User: The target is a DUF3291 domain-containing protein from Bacteroidota.

Target sequence: MIVSITKIELNSYLKLIPFFKFNGQIIAELQQANCKKHKVVGSWNGKVWYTMTLWENENDINAFYRNGTHLAAMKQSAKFSSKIESRRIQNEDLIRWKEAKKLFGNN

Starting nanobody, numbered sequentially: EVQLVESGGGLVQAGGSLRLSCAASGSISSLSIMGWYRQAPGKQRVVVASILNEVYKDYSNSVKGRFTISRDNAKNTVYLQMNSLKPEDTAVYYCWLMRFTGEEYWGQGTQVTVSS

In silico complex, binder last:
């Protein structure tokens, strides 16, 4: 199985209310996709967020990414974030946040 | 489940002050946004102020410099200090919480009346 991990650094000028509504839309789309599990965590100041999703294979991830609704949502995310990074690893379940954060180092 | 209970509303003369409080019950993350909306007679409910944890604050232009939002995460309570009140501040004030998922919760509201 594949774990996809995304680190999102928010734009310093971002309004949080629109960001939380946008995130709710993404979660609803994940529930309609072939995503097996997901979890999210944020930093104490709310500026750095991590998402983690579990998938059977990369084709299911790519199908979700290419969805017209998700593509439109990804374009909207550029308004909210100054930096987005992703990693994909092979694992049979979600991993601990401590291990996931190591994949990004100090960047 | 989240329940929000407001207090501190009332009648005050123009130029006066009020302090609103809202206690949240249930499982509340410090990463939830809390805040205040108001609805004046015949108008739409609009945001007044919002806060993430105890630090990240935002205000509508109409209240900047007069209102101060604060939050005590240990008590799951948000406060709105309203100074230099004007008759146009007369409204029902609603405590509000939004989870990271976009899910919203509302209090029942508290009346604030500012007489000229």
């Amino acid at each position: 199985m594949i774990v996809s991990i995304t680190k999102i650094e928010l734009n310093s000028y971002l309004k949080l209310i629109p960001f939380f509504k946008f995130n709710g839309q993404i979660i609803a789309e994940l529930q309609q996709a072939n995503c097996k599990k997901h979890k999210v965590v944020g930093s104490w100041n709310g500026k750095v967020w991590y998402t983690m999703t579990l998938w059977e294979n990369e084709n299911d991830i790519n199908a979700f990414y290419r969805n017209g609704t998700h593509l439109a949502a990804m374009k909207q995310s550029a308004k909210f974030s100054s930096k987005i990074e992703s990693r994909r690893i092979q694992n049979e379940d979600l991993i601990r946040w401590k291990e996931a954060k190591k994949l990004f180092g100090n960047n | 489940e989240v329940q929000l209970v407001e207090s501190g509303g009332g009648l005050v003369q123009a130029g006066g002050s009020l302090r609103l409080s809202c206690a949240a019950s249930g499982s509340i993350s410090s990463l939830s946004i809390m805040g205040w909306y108001r609805q004046a007679p015949g108008k739409q409910r609009v945001v007044v102020a919002s806060i993430l944890n105890e630090v990240y604050k935002d205000y509508s232009n109409s209240v900047k410099g007069r209102f101060t939002i604060s939050r005590d995460n240990a008590k799951n309570t948000v406060y709105l200090q309203m100074n230099s009140l004007k008759p146009e501040d007369t409204a029902v004030y609603y405590c509000w919480l939004m989870r990271f998922t976009g899910e919203e919760y509302w209090g029942q509201g508290t009346q604030v009346t500012v007489s000229s």

Advisor: All structures and outcomes here come from computed predictions, not measurements.

User: What is the verdict on W96A?

Advisor: Detrimental, as predicted. W96 in the binder's CDR3 rests against the target's I17, and with alanine the complex cannot be placed reliably. The large ring probably supplies hydrophobic contact that a methyl group cannot. The starting sequence remains the working design.

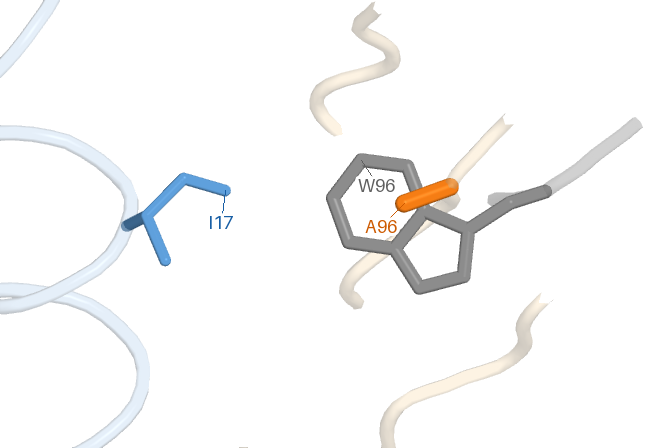
W96A beside target I17, with old side chains gray, new ones orange and target residues blue. Each close-up shows one of several predicted models, with close polar atoms joined by dashes; the description keeps to bonds found in a majority of the models.

User: How does the V55Y, T101I, G102K mutant bind compared with the working design?

Advisor: About equally, by prediction. In CDR2, Y55 extends valine's contact with target W44 to N45 and K47. In CDR3, I101 meets target I27 as threonine does, and K102 hydrogen-bonds to target Q25. The added contacts bring no net gain, so none of these substitutions is kept.

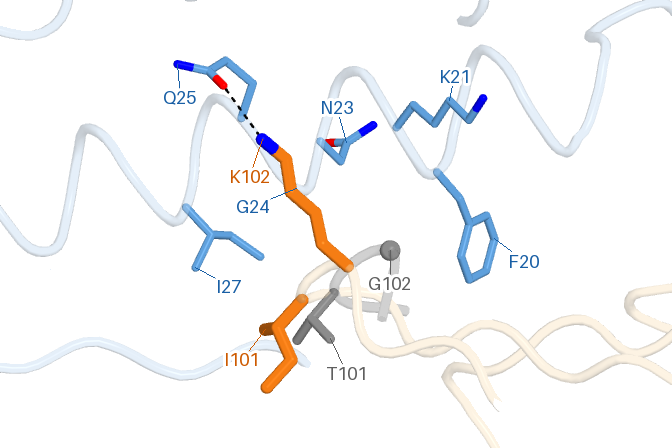
G102K and T101I near target G24, Q25 and I27.

User: Do S32K, M98V and G102V leave binding intact?

Advisor: No, predicted binding is severely impaired, with no dependable pose. The binder's M98 lies across target I17, F20 and K21, which a shorter, branched valine may not reach. Added bulk at 32 or 102, where there is little contact to begin with, could also contribute.

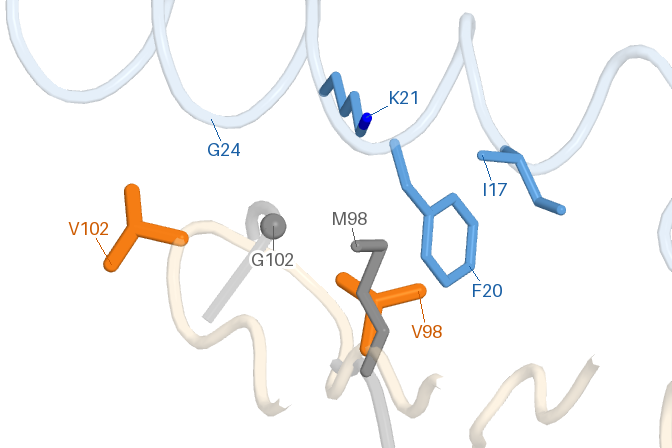
M98V and G102V near target I17, F20 and K21.

User: Do L31G, L52S and M98E tend to improve or spoil binding?

Advisor: They are predicted to spoil it badly, leaving the pose uncertain. The binder's L31 covers target G42 and W49, L52 touches target L16, and M98 touches target I17 and F20. Trading all these hydrophobic side chains for tiny, polar or charged ones probably strips away too much packing.

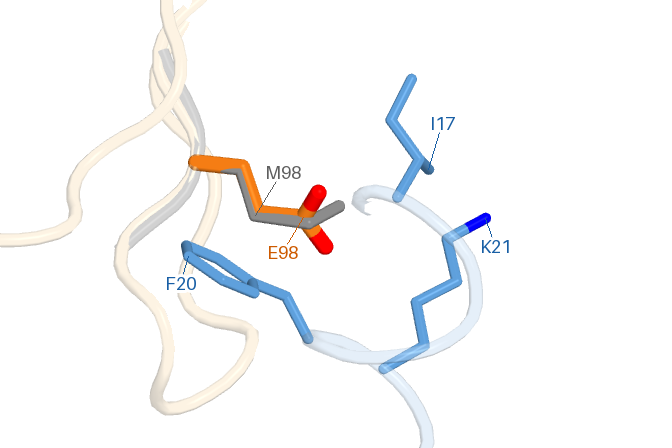
M98E laid onto the earlier pose, near target I17, F20 and K21.

User: Would skipping I33M, F100Q and E104D mean missing a better binder?

Advisor: Yes, this mutant is predicted to bind better and becomes the working design. M33 in CDR1 preserves contact with target L16, I17 and F20. Q100 in CDR3 touches less than phenylalanine but retains target F20, W49 and a backbone hydrogen bond to N23. D104 forms a salt bridge with target K21, which glutamate only grazes. That may help, though no substitution is isolated here.

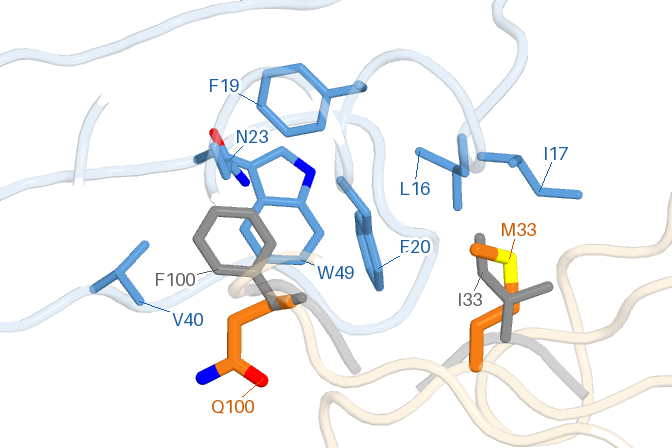
F100Q and I33M near target L16, I17, F20, N23 and W49.

User: What is the verdict on N53S, Y56F and D104S?

Advisor: Strongly detrimental in the prediction, with no trustworthy placement. The binder's N53 hydrogen-bonds to the backbone of target W44, Y56 to that of L14 and L16, and D104 pairs with target K21. Shortening the first, removing the second's hydroxyl and neutralizing the third plausibly undoes these polar links.

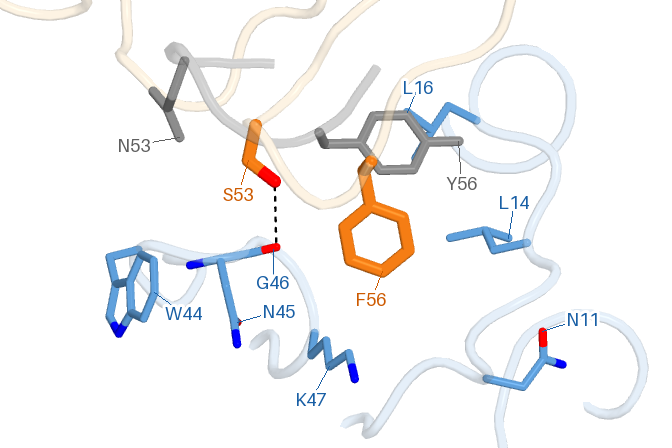
Y56F and N53S near target L14, L16 and W44.

User: How does L52V compare with the working design?

Advisor: It is predicted to bind more weakly. Valine still touches target L16, but the binder's neighboring Y56 moves from L16 toward target Y13 and N45. The smaller side chain may fill this part of the interface less well, so leucine stays.

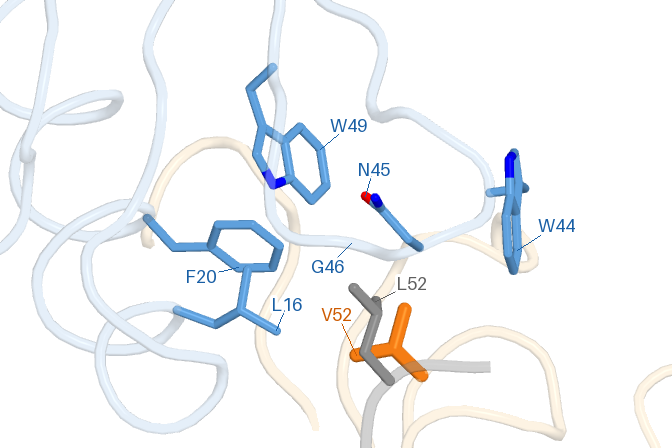
L52V near target L16, G46 and W49.

User: Does binding survive Y56F, D58Q and G102N?

Advisor: No, it is predicted to suffer greatly, and no clear pose emerges. F56 lacks the hydroxyl for bonding to the target backbone, and Q58 lacks the charge for D58's salt bridge with target K15. Asparagine might also disturb the backbone hydrogen bond from binder G102 to target F20.

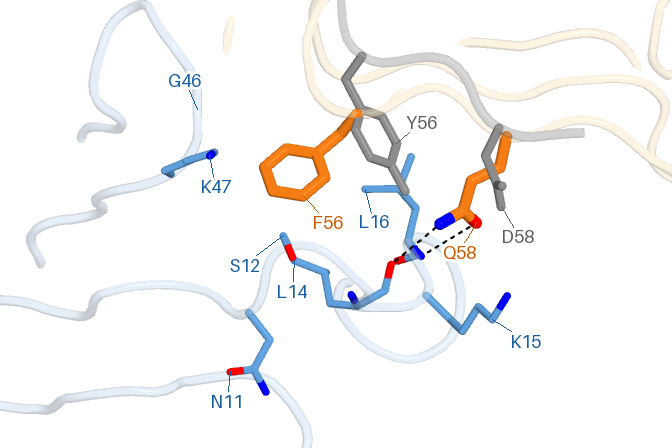
Y56F and D58Q near target L14, K15 and L16.

User: Do L31N, D58S and G102K help or hurt?

Advisor: They hurt considerably in the model, which cannot settle on a complex. A polar amide replaces the leucine lying on target V41 and G42, and S58 cannot form the salt bridge to target K15. G102K is tolerated in an earlier combination, making it a less obvious suspect.

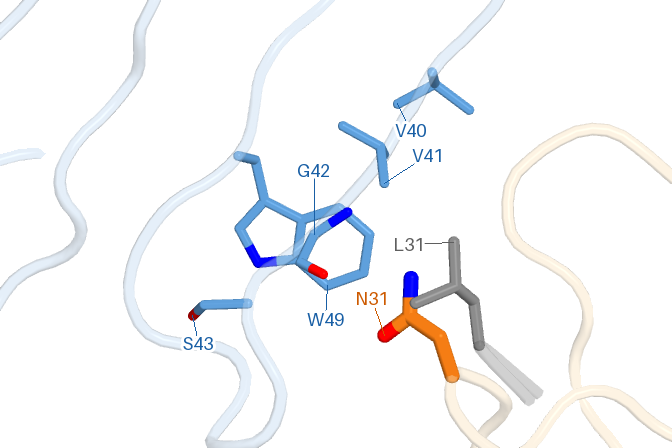
L31N laid onto the earlier pose, near target V41 and G42.

User: Would I miss a better binder by dropping Q100P?

Advisor: Yes, predicted binding improves, and P100 joins the working design. Proline keeps target F20, W49 and the backbone bond to N23, and adds V40. Its compact nonpolar ring probably suits this hydrophobic patch and may stiffen CDR3. The gain comes despite losing the salt bridge to target K21 and backbone bonds to target F20 and G24.

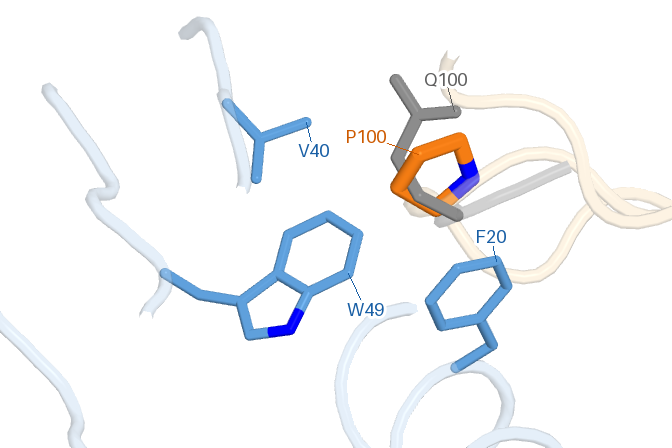
Q100P near target F20, V40 and W49.

User: And the verdict on N53D, D58T and T101D?

Advisor: Predicted to be detrimental. D53 loses asparagine's hold on target W44, and T58 exchanges the salt bridge with target K15 for contact with L14. D101 gains a backbone bond to target G24 but gives up packing on I27. The new bond apparently does not offset the losses.

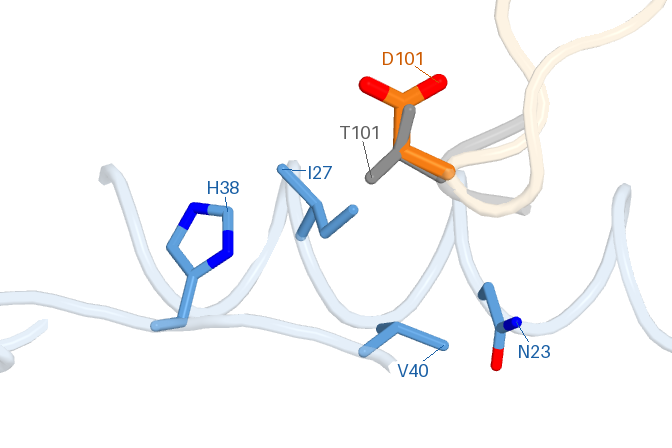
T101D near target N23, I27 and V40.

User: How does L52F bind relative to the working design?

Advisor: More tightly, by prediction, so it is carried forward. Phenylalanine keeps target L16 and W49 and also reaches G46. Binder Y56 shifts toward target Y13 and N45, as it does with valine, so that movement alone cannot explain the gain. Better filling by the larger ring is the likelier reason.

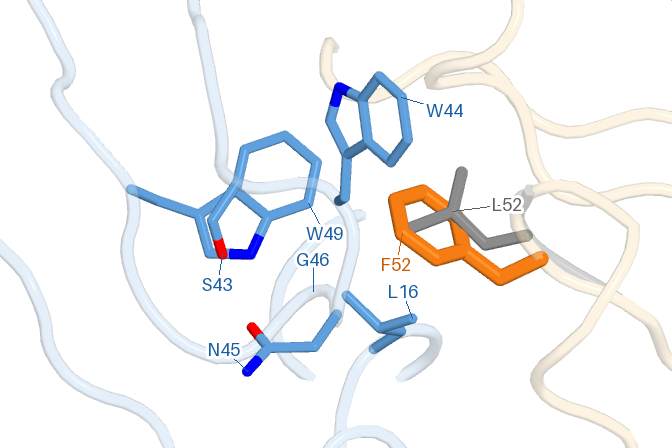
L52F near target L16, G46 and W49.

User: Do S30R, S50E and D58P leave binding intact?

Advisor: Yes, and they are predicted to improve it, so all enter the working design. Where serine has no stable contact, R30 in CDR1 lies against target W44 and hydrogen-bonds to its backbone. Binder N53 switches from that backbone to target Y13. E50 only brushes target I17, and P58 loses contact with L14. Arginine's reach is a plausible explanation, but its effect is not isolated.

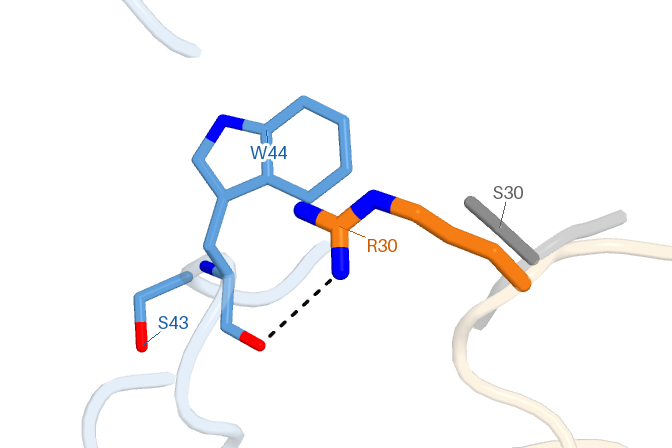
S30R near target S43 and W44.

User: Do R30M, N53V and G102E tend to improve or spoil binding?

Advisor: They spoil predicted binding badly, and the pose becomes unreliable. M30 and V53 lack the polar groups that bond to target W44 and Y13. E102 also adds bulk and charge where the binder's backbone meets target F20.

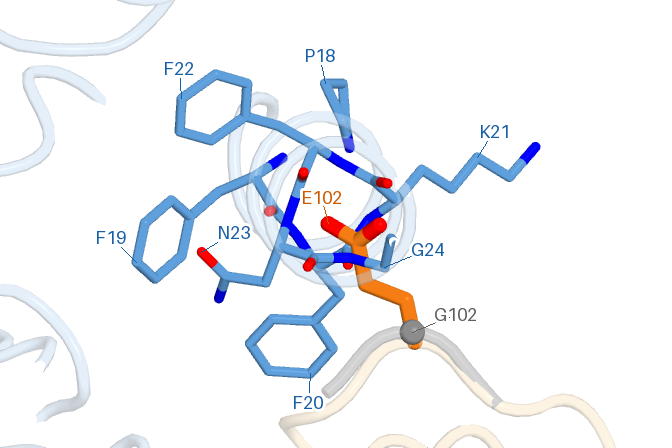
G102E laid onto the earlier pose, near target F20 and K21.

User: Would leaving out L31I, V55T and P100I cost me a better binder?

Advisor: No, predicted binding falls sharply and the binder shifts. I31 loses target G42 and W49, while T55 only skims target Y13. I100 retains proline's contacts. Branching close to the backbone at 31 or added polarity at 55 may be unsettling the fit.

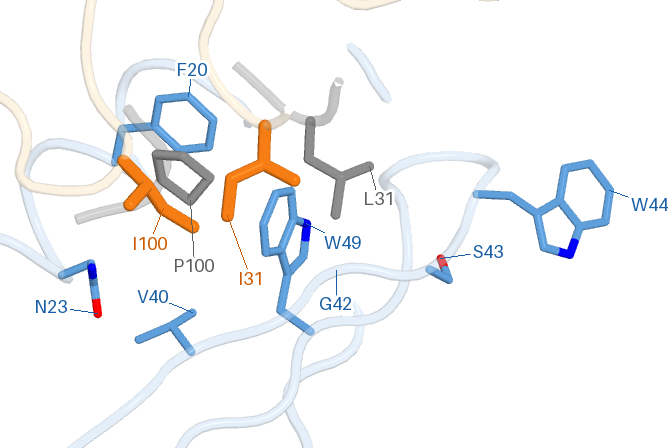
P100I and L31I near target F20, V40, G42 and W49.

User: What is the verdict on M33L, Y56L and P100M?

Advisor: Detrimental, according to the model. L33 adds contact with target F20, but L56 loses tyrosine's packing on target Y13 and L14, and M100 misses target W49. Those losses probably outweigh the addition.

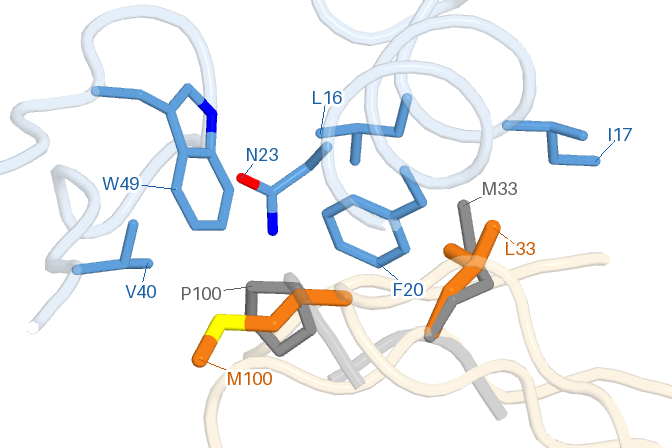
P100M and M33L near target L16, I17, F20, V40 and W49.

User: How does the R99M, P100Y, G102M mutant compare?

Advisor: Its predicted binding is far weaker, with no convincing pose. Binder R99 hardly touches target F20, whereas P100 and G102 sit closely against it. Larger side chains might crowd this stretch of CDR3, although the starting design accommodates phenylalanine at 100, so the cause is unclear.

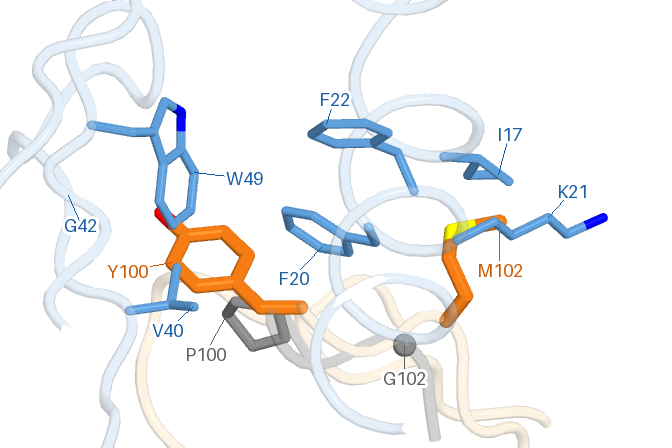
P100Y and G102M laid onto the earlier pose, near target F20, V40 and W49.

User: Is binding preserved with L31P, N53E and Y56N?

Advisor: No, it is predicted to weaken. P31 keeps target G42 and W49 and adds W44. However, E53 trades the hydrogen bond to target Y13 for contact with W44, and N56 loses the ring that packs against target Y13 and L14. A looser grip around Y13 may be responsible.

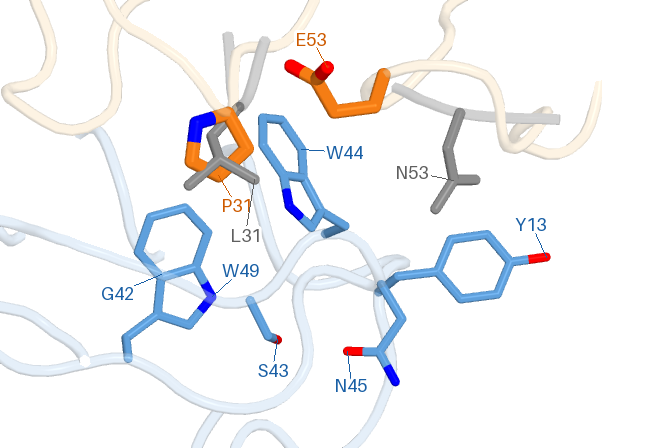
L31P and N53E near target Y13, G42, W44 and W49.

User: Do R30V, N53E and M98W improve or spoil binding?

Advisor: They are predicted to spoil it severely, leaving no credible arrangement. V30 cannot reproduce arginine's bond to target W44, and E53 may again lose target Y13. A rigid tryptophan could fit target I17, F20 and K21 less well than flexible methionine.

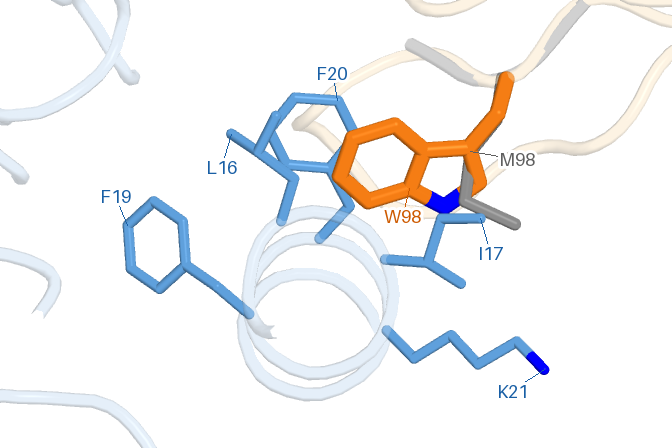
M98W laid onto the earlier pose, near target I17, F20 and K21.

User: Which design is best overall?

Advisor: The one carrying S30R, I33M, S50E, L52F, D58P, F100P and E104D. It is predicted to bind far better than the start, with a confidently modelled interface.

Final sequence: EVQLVESGGGLVQAGGSLRLSCAASGSISRLSMMGWYRQAPGKQRVVVAEIFNEVYKPYSNSVKGRFTISRDNAKNTVYLQMNSLKPEDTAVYYCWLMRPTGEDYWGQGTQVTVSS

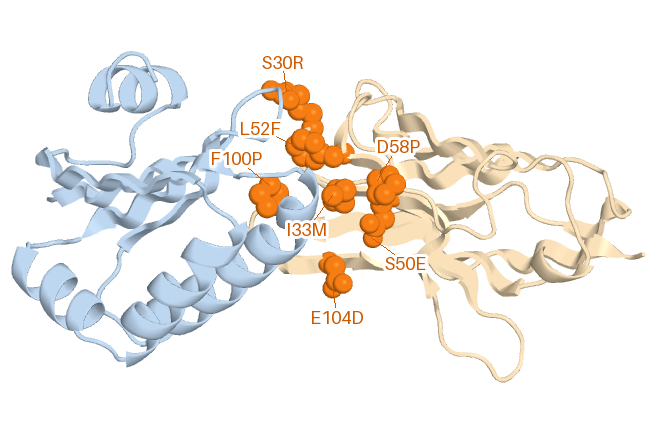
The final complex, with the target pale blue, the binder pale orange and changed side chains as orange spheres.

User: What does this target want from a binder?

Advisor: The predictions favor hydrophobic cover for the target's helical L16, I17 and F20 and for V40 and W49 on its strands. Single substitutions give the clearest evidence: tryptophan over alanine at binder position 96, phenylalanine over leucine or valine at 52, and proline over glutamine at 100.

Support for the rest comes from contacts and combined substitutions. Binder L31, M33 and M98 extend the nonpolar surface, V55 and Y56 pack against target Y13, and R30 and N53 hydrogen-bond to target W44 and Y13. CDR3 positions 100 to 102 add bonds through their backbone. The salt bridges to target K15 and K21 appear dispensable.

The predictions argue against shrinking 52 or 96 and, more tentatively, against replacing L31, N53, Y56 or M98, or losing arginine's polar reach at 30.